A surface made largely of loops poses an awkward chemical problem: a binder must cover exposed proline and aromatic rings while finding partners for the backbone groups and polar side chains between them. The target, ubiquitin-conjugating enzyme E2 J2, presents such a site, and the binder is a helical miniprotein of 63 residues. All structures and outcomes here come from computational prediction, and none is measured in a laboratory.

Target sequence: MTNCASKTAARRLHLEYTKLLCEPVPYVTAHPLPSDILEWHFAVRGPEKTPLEGGVYHGKLRFPADFPFSPPSIFLITPNGRFQCNTRLCLSISDFHPESWNPSWSLSSILTGLLSFMVDETPTLGSLDTTADQKQKLARESVRFNLEDNVFCELFPDVVKESRAQLALDGVKGDNQ

Starting binder: MSEEEKRKIYEKEVKEEIADGRARGVSIEKIIRYYSTAKKYSSSNPKEKANYELALKIAKSLQ

This is the structural model for those sequences.
């Protein structure tokens, strides 16, 4: 049995997508699966002067069938050193505390909060204890990791183009940056 | 489109949203809390607040 979006959930999520296109979230891009409006993927660029700098982190949002009455779950896919991959994140902006769900939060607010949690180093359930050097190694590896994921490549062609260009420069050992 | 036409469309969408939630097992009490919270956090947008007031009224009529 597939998780089919209700008519009203789909309508709300299409509105959220339109809002993201009109007012993009810095460092973050997101796109629903064409086949399932309840599953969204995102790509987070690691901001400068953070342990994630230079990295690109693929993850997904899983909206419940009763959206908007319940919040989505959030997962990271790309190894990042901050959070365990492919497990439900226990964040205040996710389905971990449904009674604290704020119905006025847009998808852009959720994505902005996710970025904030990713660059923060406060331990939480599901966080990893890694050094800045380990996070930086994973940031460098993230670009190639994402290019091996068919969903990432299909949904984020502009990010893929940038990533391939960056890898080409690295392979030539670029004379100047 | 007139304000009355916009209100009628919104009412239809709210009734559909409530019906979809109930069909999926969402209690009427949870739906009421959702619209009440949405109204509370819409204080800076009078049109949005009025819409959530109407949605809340509709949801309470189904208790």
């Amino acid at each position: 049995m597939t998780n089919c979006a209700s008519k009203t959930a789909a309508r709300r999520l299409h509105l959220e997508y339109t809002k993201l296109l009109c007012e993009p979230v810095p460092y973050v891009t997101a796109h629903p699966l064409p086949s399932d409006i309840l599953e969204w993927h995102f790509a987070v660029r690691g901001p400068e002067k953070t342990p994630l700098e230079g990295g690109v982190y693929h993850g997904k949002l899983r909206f419940p069938a009763d959206f908007p009455f319940s919040p989505p779950s959030i997962f990271l896919i790309t190894p990042n050193g901050r959070f365990q991959c492919n497990t439900r994140l226990c964040l205040s902006i996710s389905d971990f505390h449904p009674e604290s769900w704020n119905p006025s939060w847009s998808l852009s607010s959720i994505l902005t909060g996710l970025l904030s949690f990713m660059v923060d180093e406060t331990p939480t359930l599901g966080s990893l204890d890694t050094t800045a050097d380990q996070k930086q190694k994973l940031a460098r590896e993230s670009v190639r990791f994402n290019l091996e994921d068919n969903v990432f490549c299909e949904l984020f062609p502009d990010v893929v183009k940038e990533s391939r260009a960056q890898l080409a420069l690295d392979g030539v050992k670029g004379d100047n940056q | 489109m007139s304000e009355e036409e916009k209100r009628k469309i919104y009412e239809k969408e709210v009734k559909e949203e409530i019906a979809d939630g109930r069909a999926r097992g969402v209690s009427i009490e949870k739906i009421i809390r959702y619209y009440s919270t949405a109204k509370k956090y819409s204080s800076s947008n009078p049109k949005e607040k009025a819409n959530y007031e109407l949605a809340l009224k509709i949801a309470k009529s189904l208790q």

Initially, the binder's first helix lies against the target's N-terminal segment, while its second crosses the target loops bearing Phe69 and Pro103. Each mutant is compared with the baseline, the best design so far.

The first mutant, D20Y with A38D, is predicted to impair binding severely, and no reliable complex emerges. In the binder's first helix, Asp20 hydrogen-bonds to the backbone and side chain of target Thr8, a role that a bulky phenol may fill poorly. In the second helix, position 38 gains a charge beside target Pro103. Either edit could be responsible.

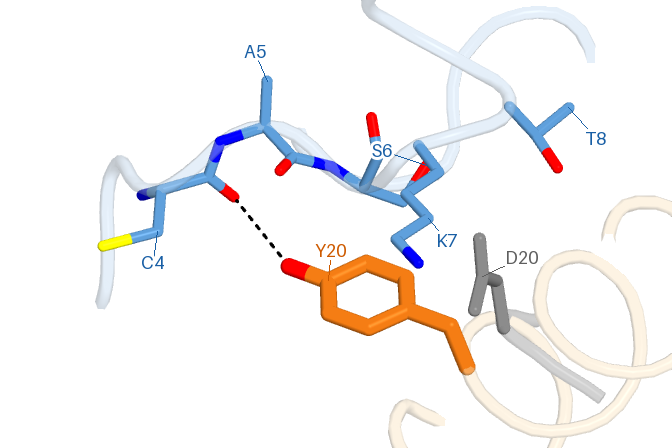
D20Y near target Ser6, Lys7 and Thr8, with the old side chain gray, the new one orange and target residues blue. Only one of the repeated predictions is pictured each time, with dashes for its possible hydrogen bonds; the text follows the consensus of the predictions, so the two can differ.

With E16S and V26I, computed binding falls sharply and the pose becomes uncertain. Serine cannot reproduce the salt bridges from binder Glu16 to target Lys7 and Arg11. Isoleucine enlarges the loop residue resting on target Asp66 and Phe69, so crowding is also possible.

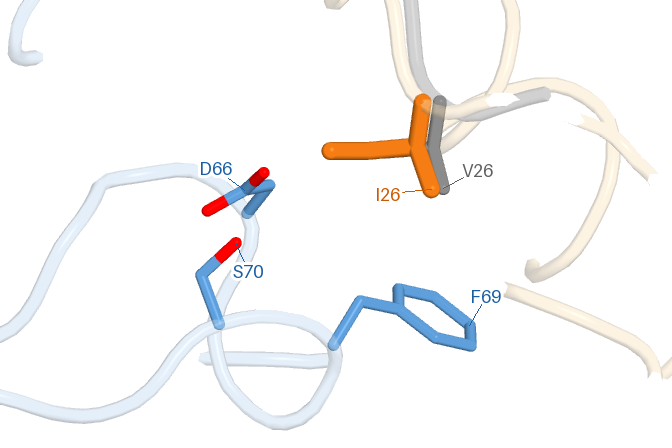
V26I beside target Asp66, Phe69 and Ser70.

A38G is predicted to improve binding greatly. Alanine only grazes target Pro103, and glycine is similarly marginal against Asn102 and Pro103. The gains appear elsewhere: binder Tyr34 reaches target Trp101, while in the third helix Glu48 hydrogen-bonds to target Ser104 and Tyr52 meets Pro103. Removing the methyl group probably lets the helices settle against this loop. This mutant becomes the baseline.

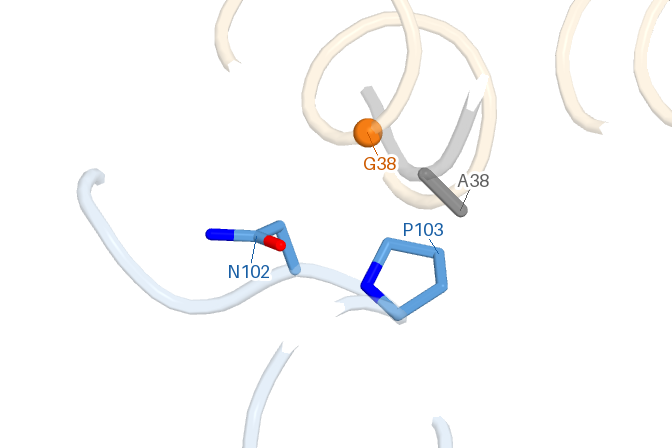
A38G next to target Asn102 and Pro103.

Combining E17Q with Y34F sends computed binding far down, leaving no dependable pose. In the baseline, binder Glu17 lies against target Pro68 and Phe69, and Tyr34 spans those residues and Trp101 through Pro103. The edits preserve approximate shape but remove a charge and a hydroxyl, suggesting that polarity matters in at least one place.

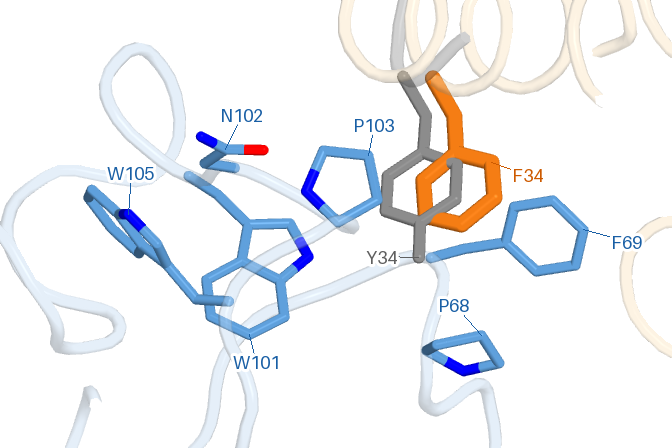
Y34F among target Pro68, Phe69, Trp101 and Pro103.

Y41F, in the second helix, is predicted to impair binding greatly. Phenylalanine rests on target Asn102, which tyrosine only brushes, but the hydrogen bond from binder Glu48 to target Ser104 disappears. The hydroxyl may help organize this polar edge, although the contacts do not show how.

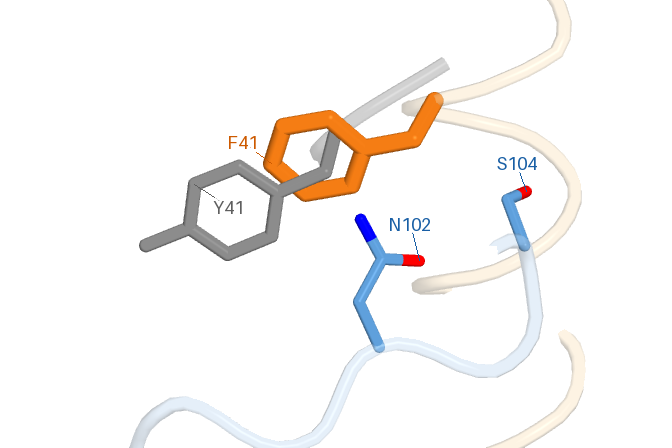
Y41F near target Asn102 and Ser104.

For R24Y with Y52W, computed binding drops steeply. At the end of the first helix, tyrosine retains arginine's hydrogen bond to the backbone of target Cys4. Trp52 still covers target Pro103 but lacks tyrosine's hydrogen bonds to Pro103 and Ser104, and the binder's Glu48 also releases Ser104. Disruption around this loop is a plausible cause, though neither edit is isolated.

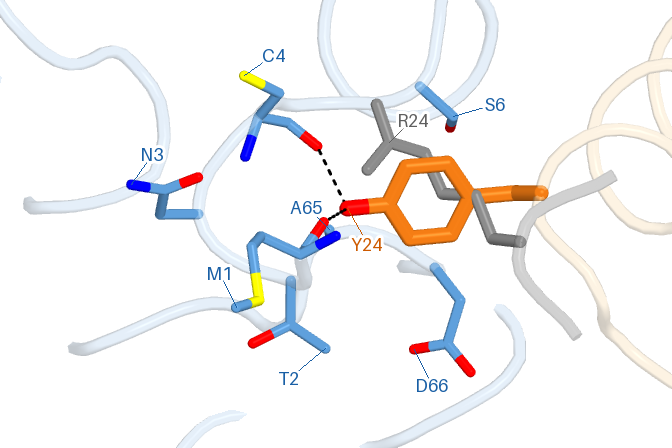
R24Y beside target Cys4, Ser6, Ala65 and Asp66.

The pair R24L and Y34F is also predicted to impair binding heavily. Leucine lies on target Ala65 and Asp66 but cannot donate arginine's hydrogen bond to Cys4. Phe34 keeps most of tyrosine's packing, losing target Asn102. A regained salt bridge between binder Glu16 and target Lys7 evidently does not compensate.

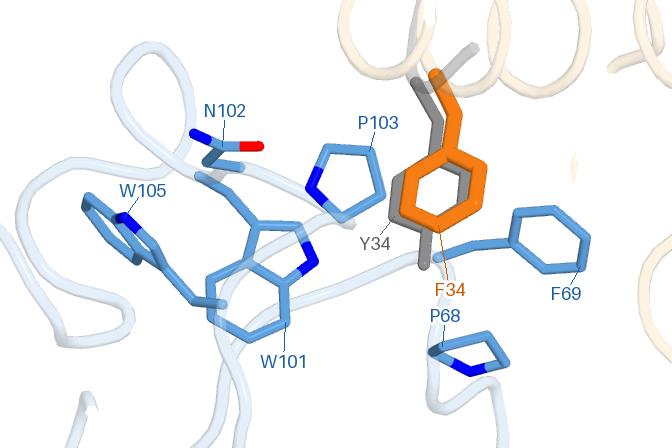
Y34F with target Pro68, Phe69 and Trp101 through Pro103.

When Y35L accompanies T37I, computed binding goes down markedly, without a credible complex. In the second helix, Tyr35 lies across target Phe69 and Pro103, and Thr37 meets Asn102. Leucine gives up a flat ring and isoleucine puts hydrocarbon beside an amide; either may suit its neighbors less well.

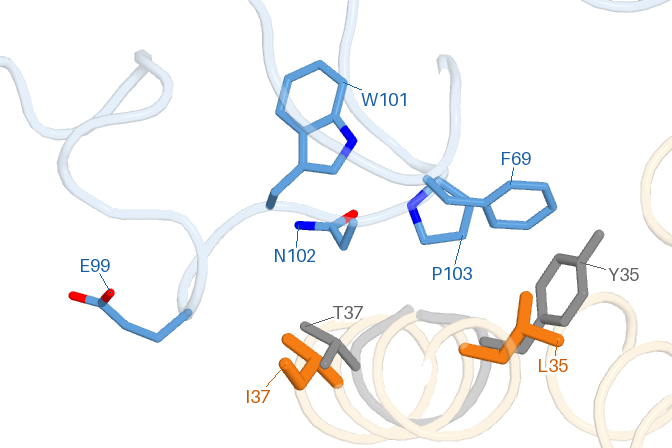
T37I and Y35L, overlaid on the earlier pose, near target Phe69, Asn102 and Pro103.

I31L together with T37Q is predicted to improve binding. Leucine preserves isoleucine's contact with target Phe69. Glutamine keeps threonine's contact with Asn102 and adds a hydrogen bond to the backbone of target Glu99, while binder Tyr34 gains one to the Pro68 backbone. The longer reach of the amide is an attractive explanation, but the credit cannot be divided. Both edits enter the baseline.

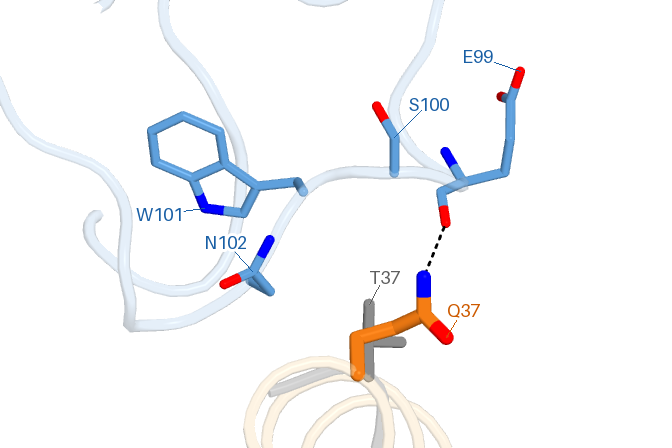
T37Q alongside target Glu99 through Asn102.

E17L causes a large fall in computed binding, and the placement becomes unreliable. Leucine might seem well matched to target Pro68 and Phe69, against which binder Glu17 lies. This single edit suggests instead that the position needs glutamate's polar tip or its unbranched stem.

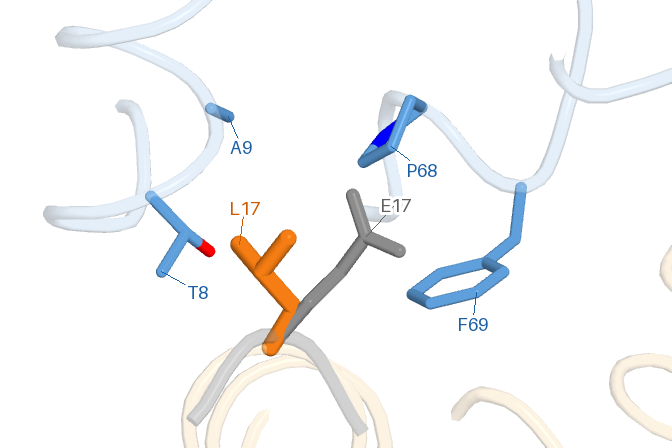
E17L, overlaid on the earlier pose, near target Thr8, Pro68 and Phe69.

Introducing Q37E and Y52F is predicted to impair binding severely, with no trustworthy pose. Glutamate lacks the amide donor with which binder Gln37 can engage the Glu99 backbone, and brings negative charge toward that acidic target residue. Phenylalanine removes the hydroxyl linking binder Tyr52 to target Ser104. Both could contribute.

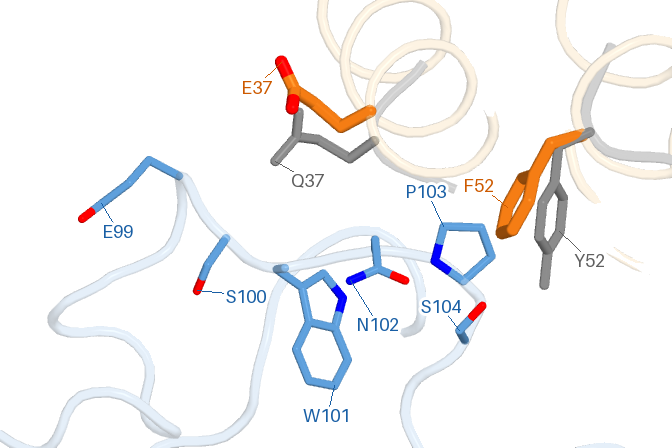
Q37E and Y52F, overlaid on the earlier pose, along target Glu99 through Ser104.

Computed binding goes far down with Q37S and G38S, and the model cannot place the binder with confidence. Ser37 is probably too short to reach target Glu99 as glutamine does. Ser38 restores a side chain beside target Asn102 and Pro103, where even alanine is less favorable than glycine.

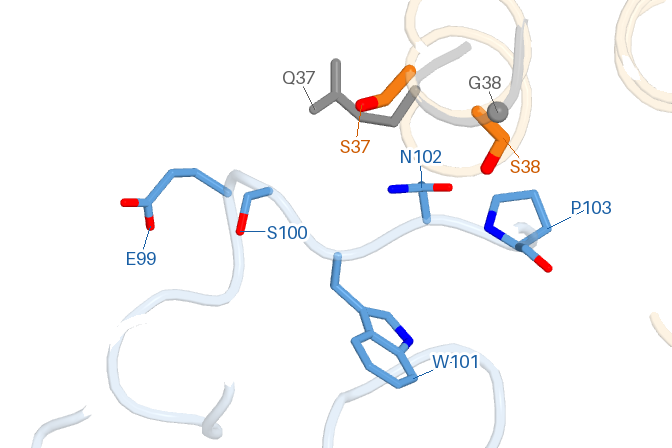
Q37S and G38S, overlaid on the earlier pose, beside target Glu99, Asn102 and Pro103.

A mutant bearing D20A and Y41E is predicted to impair binding greatly, and its pose is unresolved. Alanine cannot accept the hydrogen bonds that binder Asp20 receives from target Thr8. Glutamate replaces the ring lying on target Asn102 with a flexible, charged group, so both ends of the interface change.

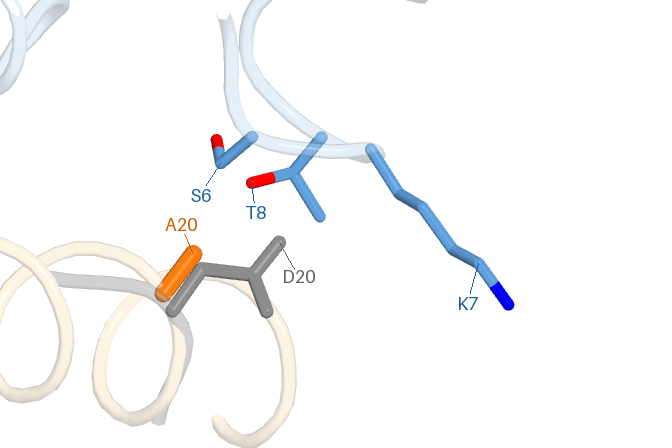
D20A, overlaid on the earlier pose, near target Ser6, Lys7 and Thr8.

With R24M, computed binding goes down, though less drastically. In the current baseline, Arg24 hydrogen-bonds to the backbones of target Thr2, Cys4 and Ala5. Methionine keeps the packing on Ser6 and Asp66 but forms none of these bonds, and binder Glu17, Asp20 and Tyr35 lose some packing. The guanidinium group appears to secure the target's N-terminal segment.

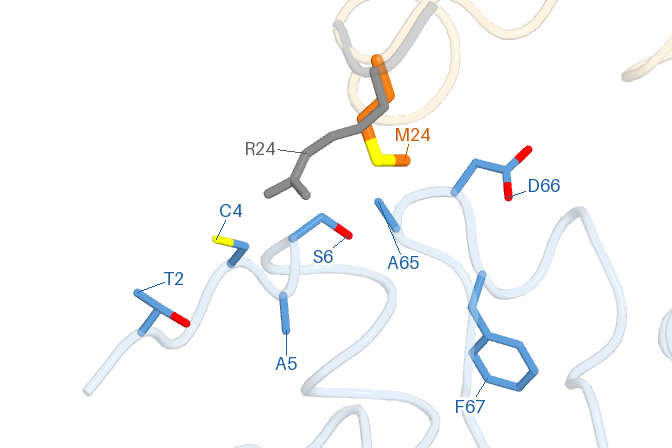
R24M among target Thr2, Cys4, Ala5, Ser6 and Asp66.

Pairing D20S with Q37E is predicted to impair binding substantially, and no convincing complex results. Serine can hydrogen-bond, but lacks the reach and charge that binder Asp20 offers target Thr8. Glu37 again puts an acid near target Glu99, and the effects cannot be separated.

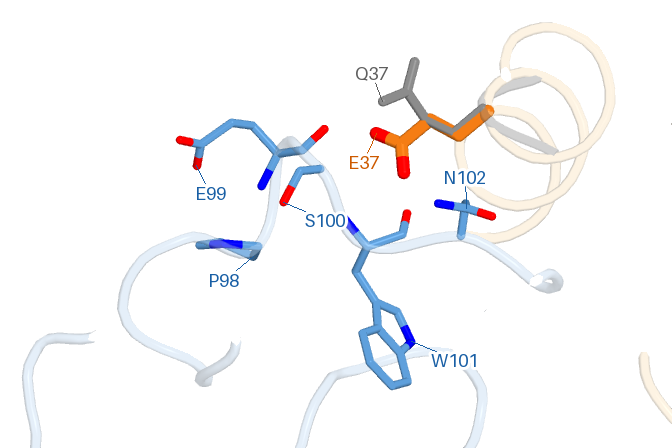
Q37E, overlaid on the earlier pose, beside target Glu99 through Asn102.

Under Y34L and G38L, computed binding declines steeply and the pose is doubtful. Leu34 cannot make tyrosine's hydrogen bond to the target Pro68 backbone and offers less surface to span the loops. Leu38 adds bulk at target Asn102 and Pro103, probably obstructing close approach.

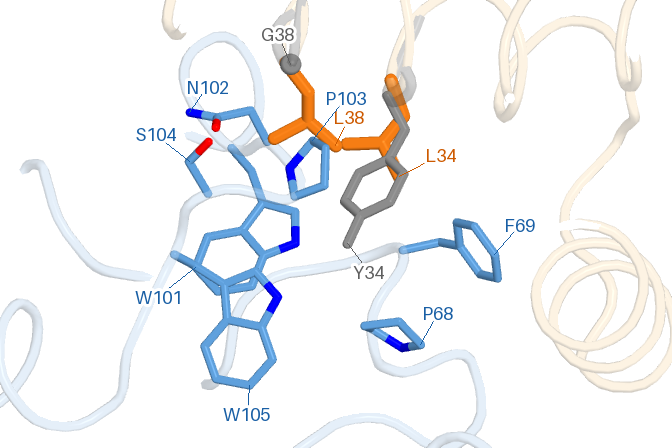
Y34L and G38L, overlaid on the earlier pose, near target Pro68, Phe69 and Trp101 through Pro103.

The best design carries I31L, T37Q and A38G. Its interface is confidently modelled, and its predicted binding is far better than that of the start.

Final binder: MSEEEKRKIYEKEVKEEIADGRARGVSIEKLIRYYSQGKKYSSSNPKEKANYELALKIAKSLQ

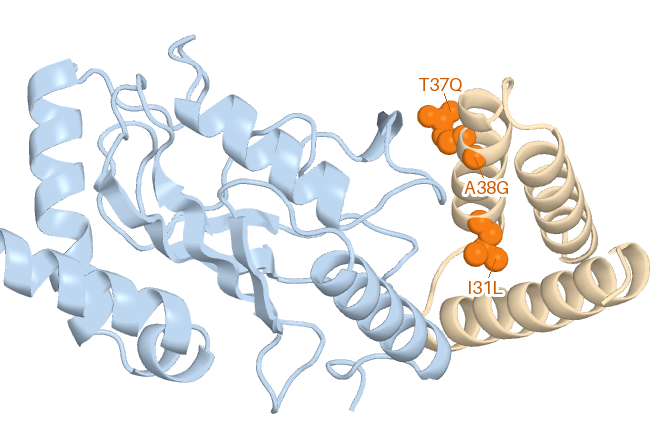
The final complex, with the target pale blue, the binder pale orange and side chains differing from the start as orange spheres.

The predictions favor a binder that covers the target's rings while keeping its own polar tips. Tyr34 spans the central loops, Val26, Leu31 and Tyr35 surround target Phe69, and Gly38 leaves room for Asn102 and Pro103. Around this center, Asp20 accepts hydrogen bonds from target Thr8, Arg24 and Gln37 engage exposed backbone, and Glu48 and Tyr52 meet target Ser104. Glu16 and Lys30 complement the charges of target Arg11 and Asp66.

Single edits give the firmest support, favoring glycine at binder position 38, glutamate at 17, arginine at 24 and tyrosine at 41. Paired edits argue more tentatively for retaining Asp20, Tyr34 and Tyr52, and for a neutral amide at 37. The predictions disfavor bulk at 38, an acid facing target Glu99, and purely hydrophobic replacements for the polar interface residues, even where the shape is nearly conserved.